Interviewer: The target is a DUF2493 domain-containing protein from Actinomycetes.

Target sequence: MIPESFSHVVLVTGSRSWNDEKSMRETFNDAWRDWGPKNVTRPVLISGHCAEGADAMAERLWRAAGFGIRTFPAAWSAHGKRAGFQRNQEMVDAAQVFRGAGAQVLCTAFLDLCRKPGCPQRGREQLMPHTPGHFSHGAIHCRARARAAGIMTTNVIHPF

Starting minibinder: MRSEREEKLEELRKFVRERAREFREDVQNAKRQAARRGVDLDRQLASLLRNFIRAIIAFLRYLA

Folding the sequences together gives this model.
């Protein structure tokens, strides 16, 4: 049993090219509003610790606010291509432990839609668990694992 | 033979169908949480609807 107790958990996932800080701030502000700002006494961010994109931006915002962060870097050297998928499952498992201890949990997925001309996957594949390859496979996989665990999600879609 | 407009409408239909499926799943999960944990279902449903609507709006901008 893990004794840590958080009031609210944001599980962030998203593209490595995410650059829209305004929409990310709005997403977190909306979460606070929905939870009731006075109720958010011990928030924590769960992040995959990618060096750029949604993870890096979310971590910067949360660190600047003085809120807690739990990072889950992928063990690329130990697990190769599957390291990101293993890391995503670890993130969801941690969120589940905190939820079991009483936290309210929200997954925020920051998703870029492909605009490549003639792409047969345009418009569907970035949000479908069965059509990988048009934006971060990690974001789609992480989101799918969170949804399978019953964690509610917010899709933040960058139209370009 | 489809025009570009018809293709965009079909993509919109598919996108909306998937988001509606997810919305229904999330509503069921919210109901289960409210029954077990005393969570504020009205607030959760409002948040789910807002997210659904925002996703549709974003996709419409993507198609434009």
């Amino acid at each position: 049993m893990i004794p840590e107790s958080f009031s609210h958990v944001v599980l962030v996932t998203g593209s490595r090219s995410w650059n829209d800080e305004k929409s990310m701030r709005e997403t977190f502000n909306d979460a606070w509003r929905d939870w009731g700002p006075k109720n958010v006494t011990r928030p924590v961010l769960i992040s995959g610790h990618c060096a750029e994109g949604a993870d890096a931006m979310a971590e910067r915002l949360w660190r600047a606010a003085g809120f807690g962060i739990r990072t889950f870097p992928a063990a690329w050297s130990a697990h190769g291509k599957r390291a990101g998928f293993q890391r995503n499952q670890e993130m969801v498992d941690a969120a589940q432990v905190f939820r079991g201890a009483g936290a309210q949990v929200l997954c925020t997925a920051f998703l870029d839609l492909c605009r490549k001309p003639g792409c047969p996957q345009r418009g569907r594949e970035q949000l479908m668990p069965h059509t990988p390859g048009h934006f971060s496979h990690g974001a789609i996989h992480c989101r799918a694992r969170a949804r399978a665990a019953g964690i509610m999600t917010t899709n933040v879609i960058h139209p370009f | 033979m489809r025009s570009e407009r018809e293709e965009k409408l079909e993509e919109l239909r598919k996108f909306v169908r998937e988001r509606a499926r997810e919305f229904r799943e999330d509503v069921q999960n919210a109901k289960r949480q409210a029954a077990r944990r005393g969570v504020d279902l009205d607030r959760q449903l409002a948040s789910l609807l807002r997210n659904f609507i925002r996703a549709i709006i974003a996709f419409l901008r993507y198609l434009a």

Every structure and binding outcome here comes from prediction, and none from measurement.

What does the binder edit A55N do?

Designer: A55, on helix 2, only grazes target I157. The edit is predicted to stabilize the complex, so this design becomes the template, the best so far and the base for further edits. Asparagine rests against I157 and hydrogen-bonds to the backbone of target N155, a bond that alanine's methyl group cannot make and the likely source of the gain.

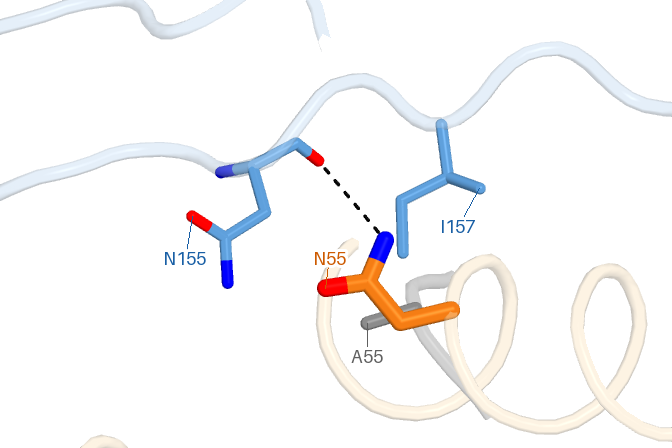
A55N beside target N155 and I157, with the old side chain gray, the new one orange and target residues blue. Only one of the repeated predictions is pictured each time, with dashes for its possible hydrogen bonds; the text counts only contacts that most of the models share.

Interviewer: What about R19D/F59Y?

Designer: R19, on helix 1, forms a salt bridge with target E125 and lies against L127, while binder F59 brushes target L113, G123 and R124. The pair is predicted to destabilize the complex and is dropped. The binder shifts, D19 finds no lasting partner, and Y59 meets target I157. Aspartate may be repelled by E125, though either edit could be responsible.

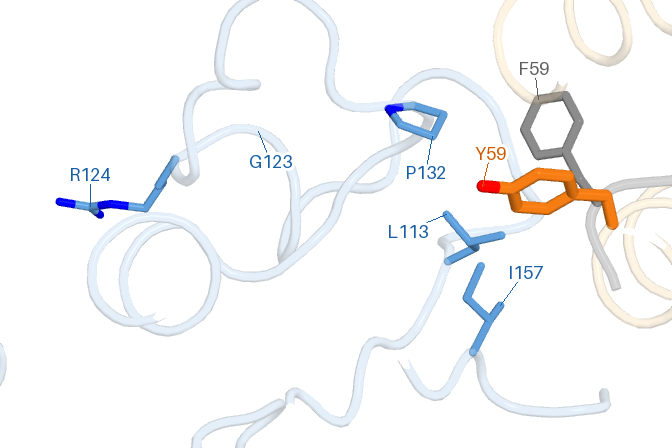
F59Y with target L113, G123, R124, P132 and I157.

Interviewer: How does R43K/R50Y fare?

Designer: R43, on helix 2, lies against target R33 and D34 and hydrogen-bonds to the R33 backbone. Binder R50 sits near that same positively charged arginine. Predicted stability is about the same, so the template stays. K43 keeps only faint contact, and Y50 makes none consistently. Relief of charge repulsion may offset the lost interactions.

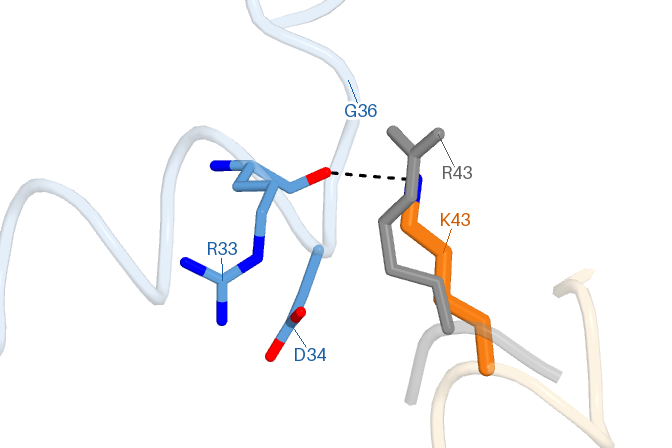
R43K near target R33, D34 and G36.

Interviewer: And R37Y/A58V?

Designer: R37, on helix 1, touches target G102 and Q104 and hydrogen-bonds to the G102 backbone. Binder A58 sits against target I157. Together the edits are predicted to stabilize the complex, and both enter the template. Y37 leans on Q104, and V58 stays on I157. More nonpolar surface may improve the fit, but neither edit can take the credit alone.

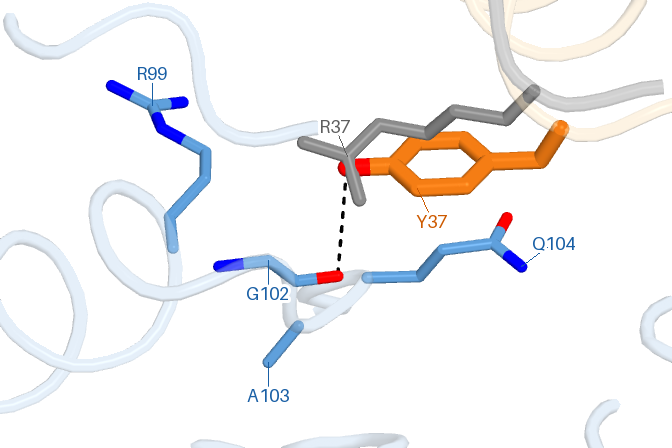
R37Y among target R99, G102, A103 and Q104.

Interviewer: What happens with E18Q/V39T?

Designer: E18, on helix 1, has no regular partner, and V39, in the binder's loop, skims target D34, W35 and Q104. This design is predicted to stabilize the complex and becomes the template. Q18 remains free and T39 just reaches Q104, so their own contacts don't explain the gain. Elsewhere, binder Y37 and N51 settle against target G102 and T154, respectively.

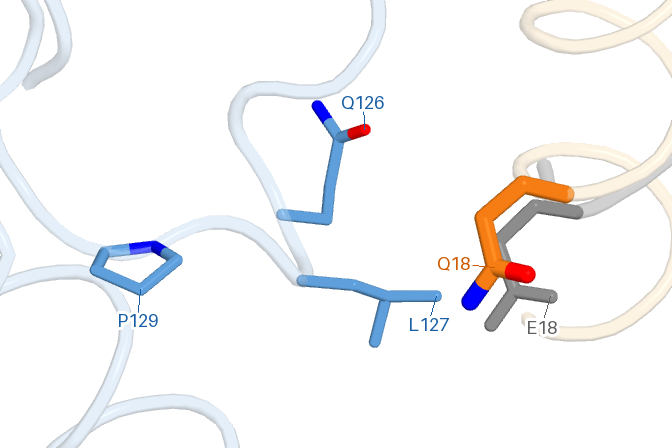
E18Q with target Q126, L127 and P129.

Interviewer: What does F15G do?

Designer: F15, on helix 1, rests on target I157. Glycine is predicted to destabilize the complex greatly, so phenylalanine stays. G15 holds no contact, and binder Y37 loses interactions too, although helix 2 picks up salt bridges. Removing the ring probably costs hydrophobic packing, and glycine may also loosen the helix.

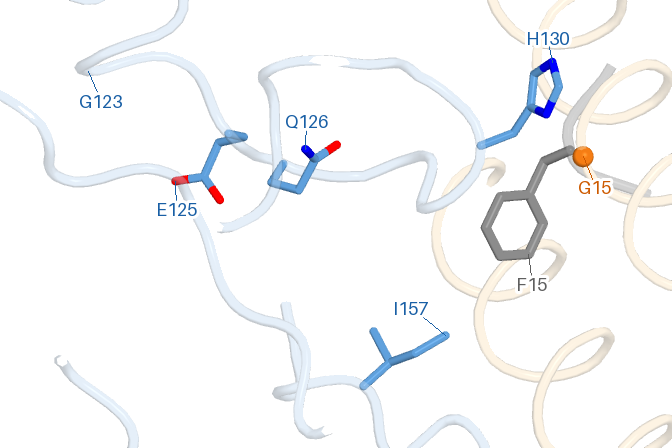
F15G amid target G123, E125, Q126, H130 and I157.

Interviewer: How about R19Q/Y37Q?

Designer: R19 pairs with target E125, though it also lies near the like charge of R143. Binder Y37 now covers target G102 and Q104 and hydrogen-bonds to the backbone at G102 and A103. A large destabilization is predicted, and neither edit is kept. The binder moves, with Q19 scarcely reaching target N155 and Q37 retaining only the G102 bond. Losing both a salt bridge and ring packing plausibly adds up.

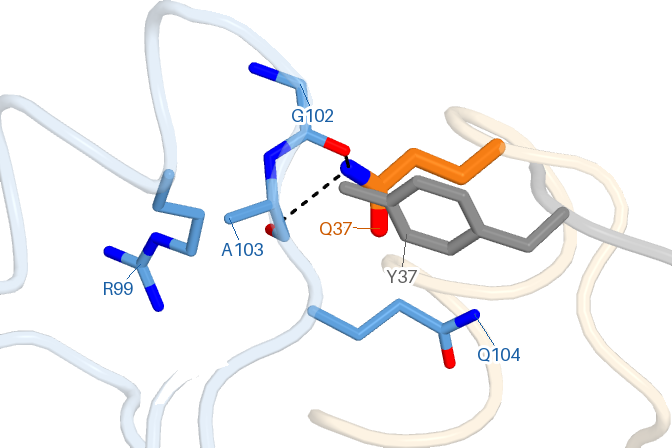
Y37Q beside target R99, G102, A103 and Q104.

Interviewer: What comes of E11Q/N55Q?

Designer: E11, on helix 1, lightly touches target R122, and binder N55 lies against target I157. The complex is predicted to be about as stable as before, leaving the template unchanged. Q11 remains marginal, while Q55 touches I157 and hydrogen-bonds to target N155. Either amide seems able to serve at position 55.

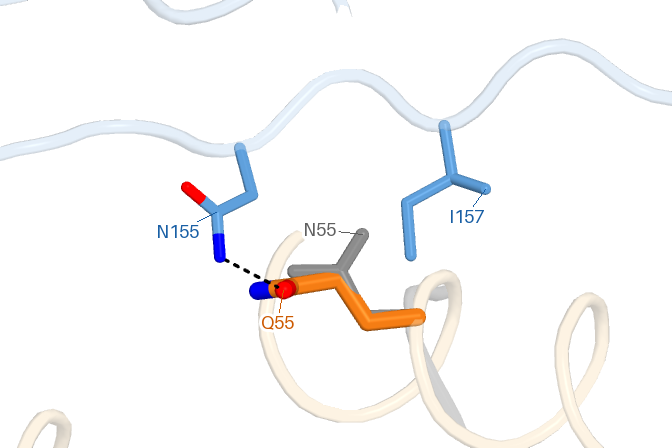
N55Q next to target N155 and I157.

Interviewer: And E22Q/A30R?

Designer: Both are on helix 1. E22 makes a salt bridge with target R143, lies against R147 and hydrogen-bonds to it through its own backbone. Binder A30 grazes target M152. The design is predicted to destabilize the complex severely and is set aside. Q22 hydrogen-bonds to target E125 and N155, and R30 pairs with target D34. These may be poor compensation for the R143 bridge, though the bulky new arginine could also hurt.

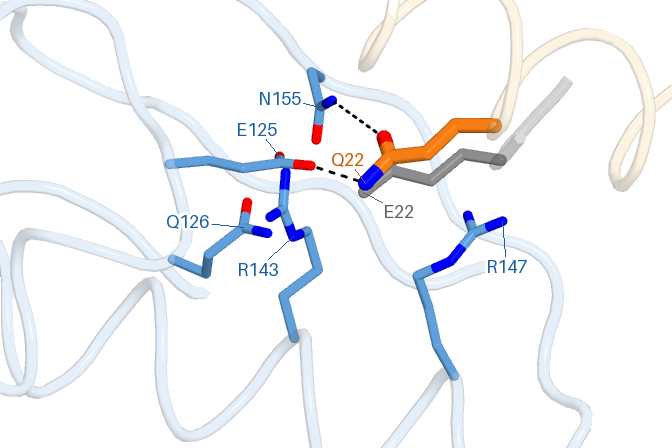
E22Q with target E125, Q126, R143, R147 and N155.

Interviewer: What about R19Y/E22Q?

Designer: In the template, R19 bridges to target E125, and E22 to target R143. Replacing both is predicted to destabilize the complex sharply, so they stay. Y19 only skims target N155 and I157, while Q22 hydrogen-bonds to N155. Neutral side chains apparently cannot stand in for these charge pairs, although each edit's share is unknown.

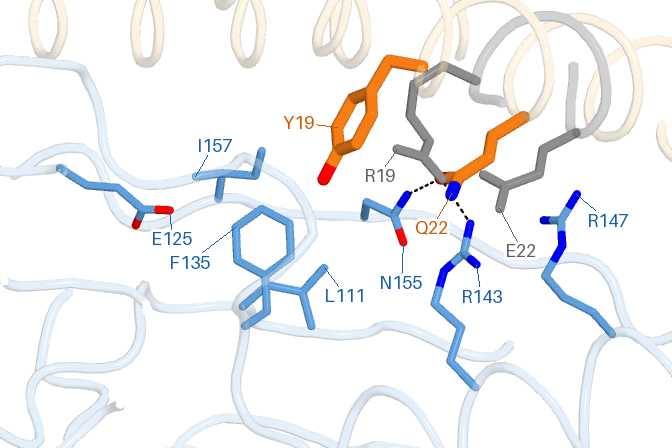
R19Y/E22Q among target residues including E125, R143, R147, N155 and I157.

Interviewer: How does N51Y turn out?

Designer: N51, on helix 2, touches target T154 and hydrogen-bonds to the N155 backbone. Tyrosine is predicted to stabilize the complex and joins the template. It keeps the T154 contact and extends to target D30, both lying against it and hydrogen-bonding to it. The ring probably covers more surface while bringing a hydroxyl within reach of the carboxylate.

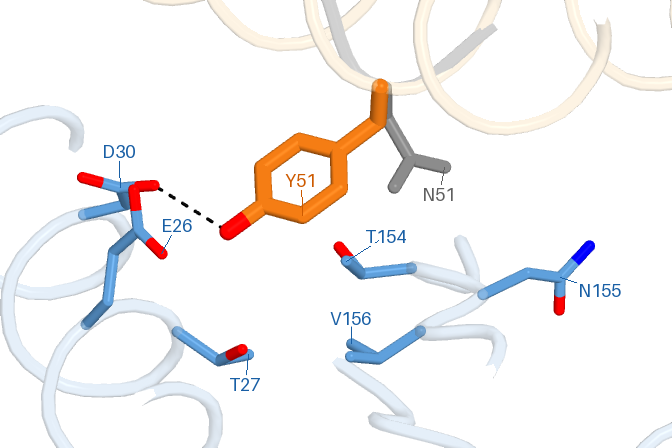
N51Y with nearby target residues including D30, T154 and N155.

Interviewer: What does R54N change?

Designer: R54, on helix 2, has no persistent target contact in this template. Predicted stability is essentially unchanged, and the edit is not adopted. N54 finds no partner either, which suggests the position contributes little here.

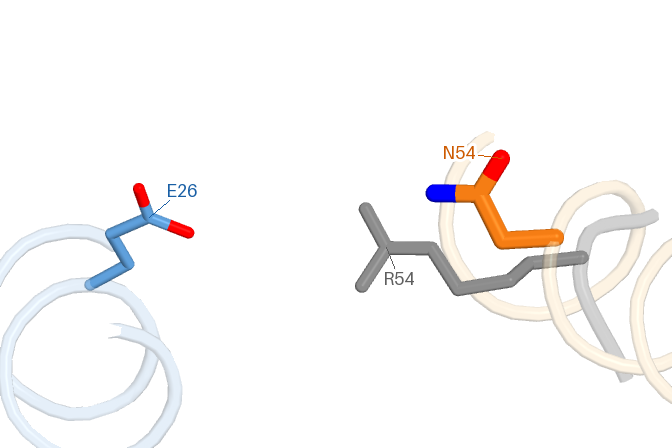
R54N near target E26.

Interviewer: And E11H?

Designer: E11 now just brushes target G123. Histidine is predicted neither to stabilize nor to destabilize the complex appreciably, so the template holds. H11 makes no lasting contact, as might be expected at a tolerant edge of the interface.

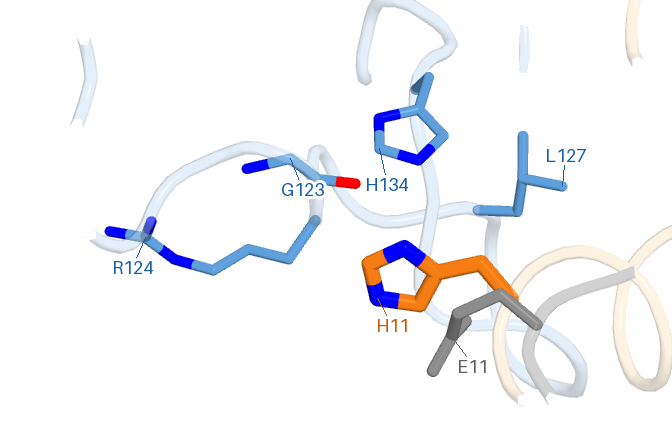
E11H with target G123, R124, L127 and H134.

Interviewer: What happens with E22Q/Q33I?

Designer: E22 engages target R143 and R147, while Q33, further along helix 1, lightly meets target W35, Q104, V105 and M152. This pair is predicted to destabilize the complex greatly and is discarded. The binder cannot be placed reliably, so its new contacts are unknown. Every design containing E22Q has fared badly, which points to the lost charge, but each also carries a second edit.

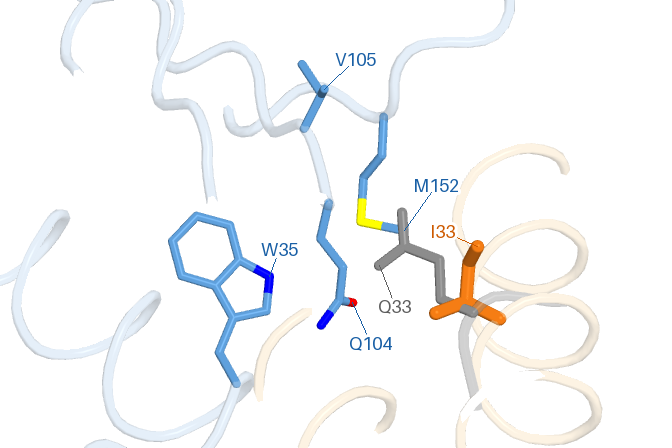
Q33I, overlaid on the template's pose, with target W35, Q104, V105 and M152.

Interviewer: What about Y37G?

Designer: Y37 lies across target G102 and Q104 and bonds to the backbone at G102 and A103. The edit is predicted to destabilize the complex, so tyrosine remains. Glycine manages only a hydrogen bond from its own backbone to Q104. The missing ring and hydroxyl probably account for the loss.

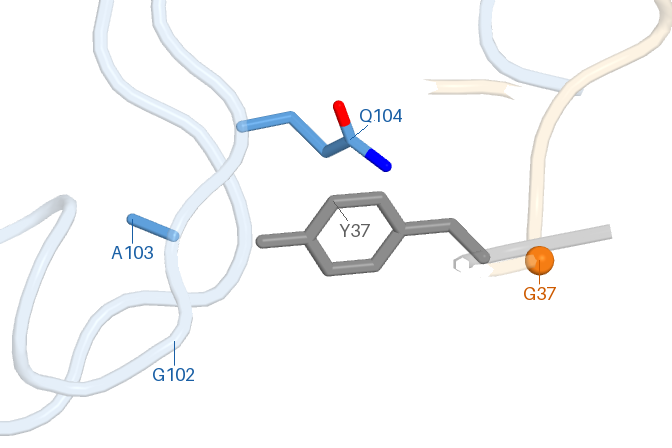
Y37G beside target G102, A103 and Q104.

Interviewer: How does F15M fare?

Designer: F15 sits against target Q126 and I157. Methionine is predicted to destabilize the complex strongly and is rejected. M15 keeps no consistent contact, and binder Y37 loses its hold on target G102. Since both methionine and glycine fall short, the site seems to need the ring's shape as well as its hydrophobicity.

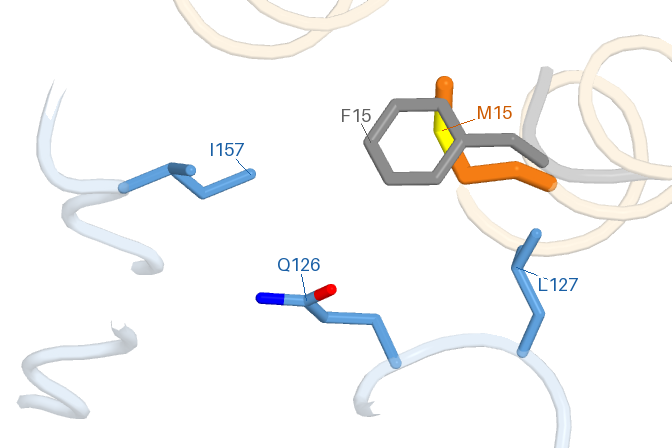
F15M next to target Q126, L127 and I157.

Interviewer: And F15L/E22K?

Designer: F15 has those same partners, and E22 engages target R143 and R147. The prediction is a large destabilization, so the template stands. No reliable binding arrangement emerges from which to read contacts. Lysine would face two positive arginines and leucine lacks the ring, so either or both could be at fault.

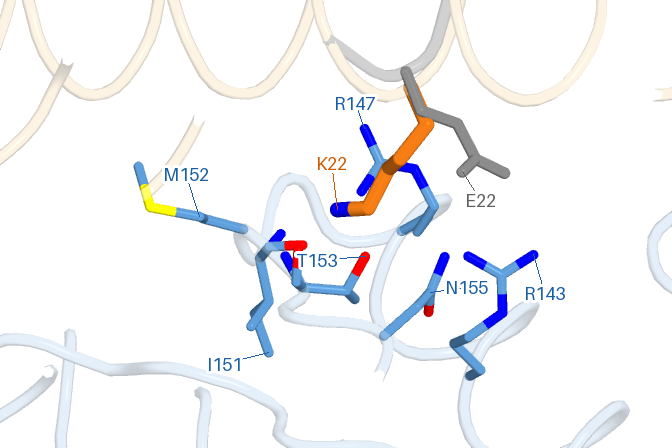
E22K, overlaid on the template's pose, with target residues including R143, R147 and M152.

Interviewer: Which design is best overall?

Designer: The one carrying E18Q/R37Y/V39T/N51Y/A55N/A58V, which is predicted to form a far more stable complex than the starting binder.

Final sequence: MRSEREEKLEELRKFVRQRAREFREDVQNAKRQAARYGTDLDRQLASLLRYFIRNIIVFLRYLA

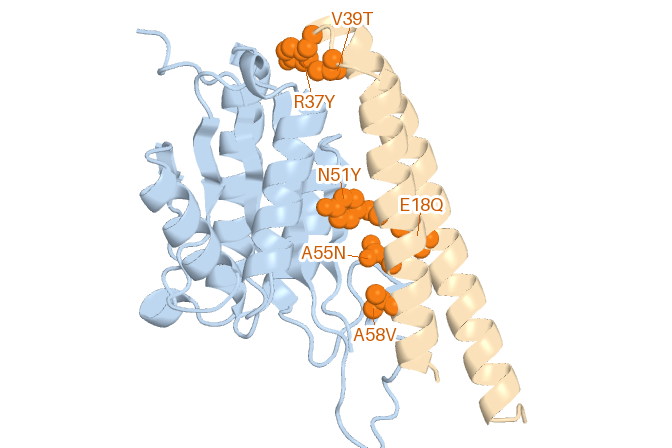
The whole final complex, with the target pale blue, the binder pale orange and side chains that differ from the start as orange spheres.

Interviewer: What does this target want from a binder?

Designer: On helix 1, the predictions favor phenylalanine at 15 against target Q126 and I157, and tyrosine at 37 along target G102 to Q104. Between them, acidic side chains meet the target's arginines, with binder E22 pairing with R143, and binder E25 and D26 with R147.

On helix 2, they favor tyrosine at 51, reaching target D30 and T154, and an amide at 55 beside target N155 and I157. Binder L48, V58, F59 and Y62 add hydrophobic contact with target M152, I157 and L113, though their individual worth is untested. Binder positions 11 and 54 tolerate the replacements tried.

The predictions argue against glycine or methionine at 15 and glycine at 37. They also disfavor removing or reversing the charge of binder R19 or E22, although that evidence comes entirely from paired edits.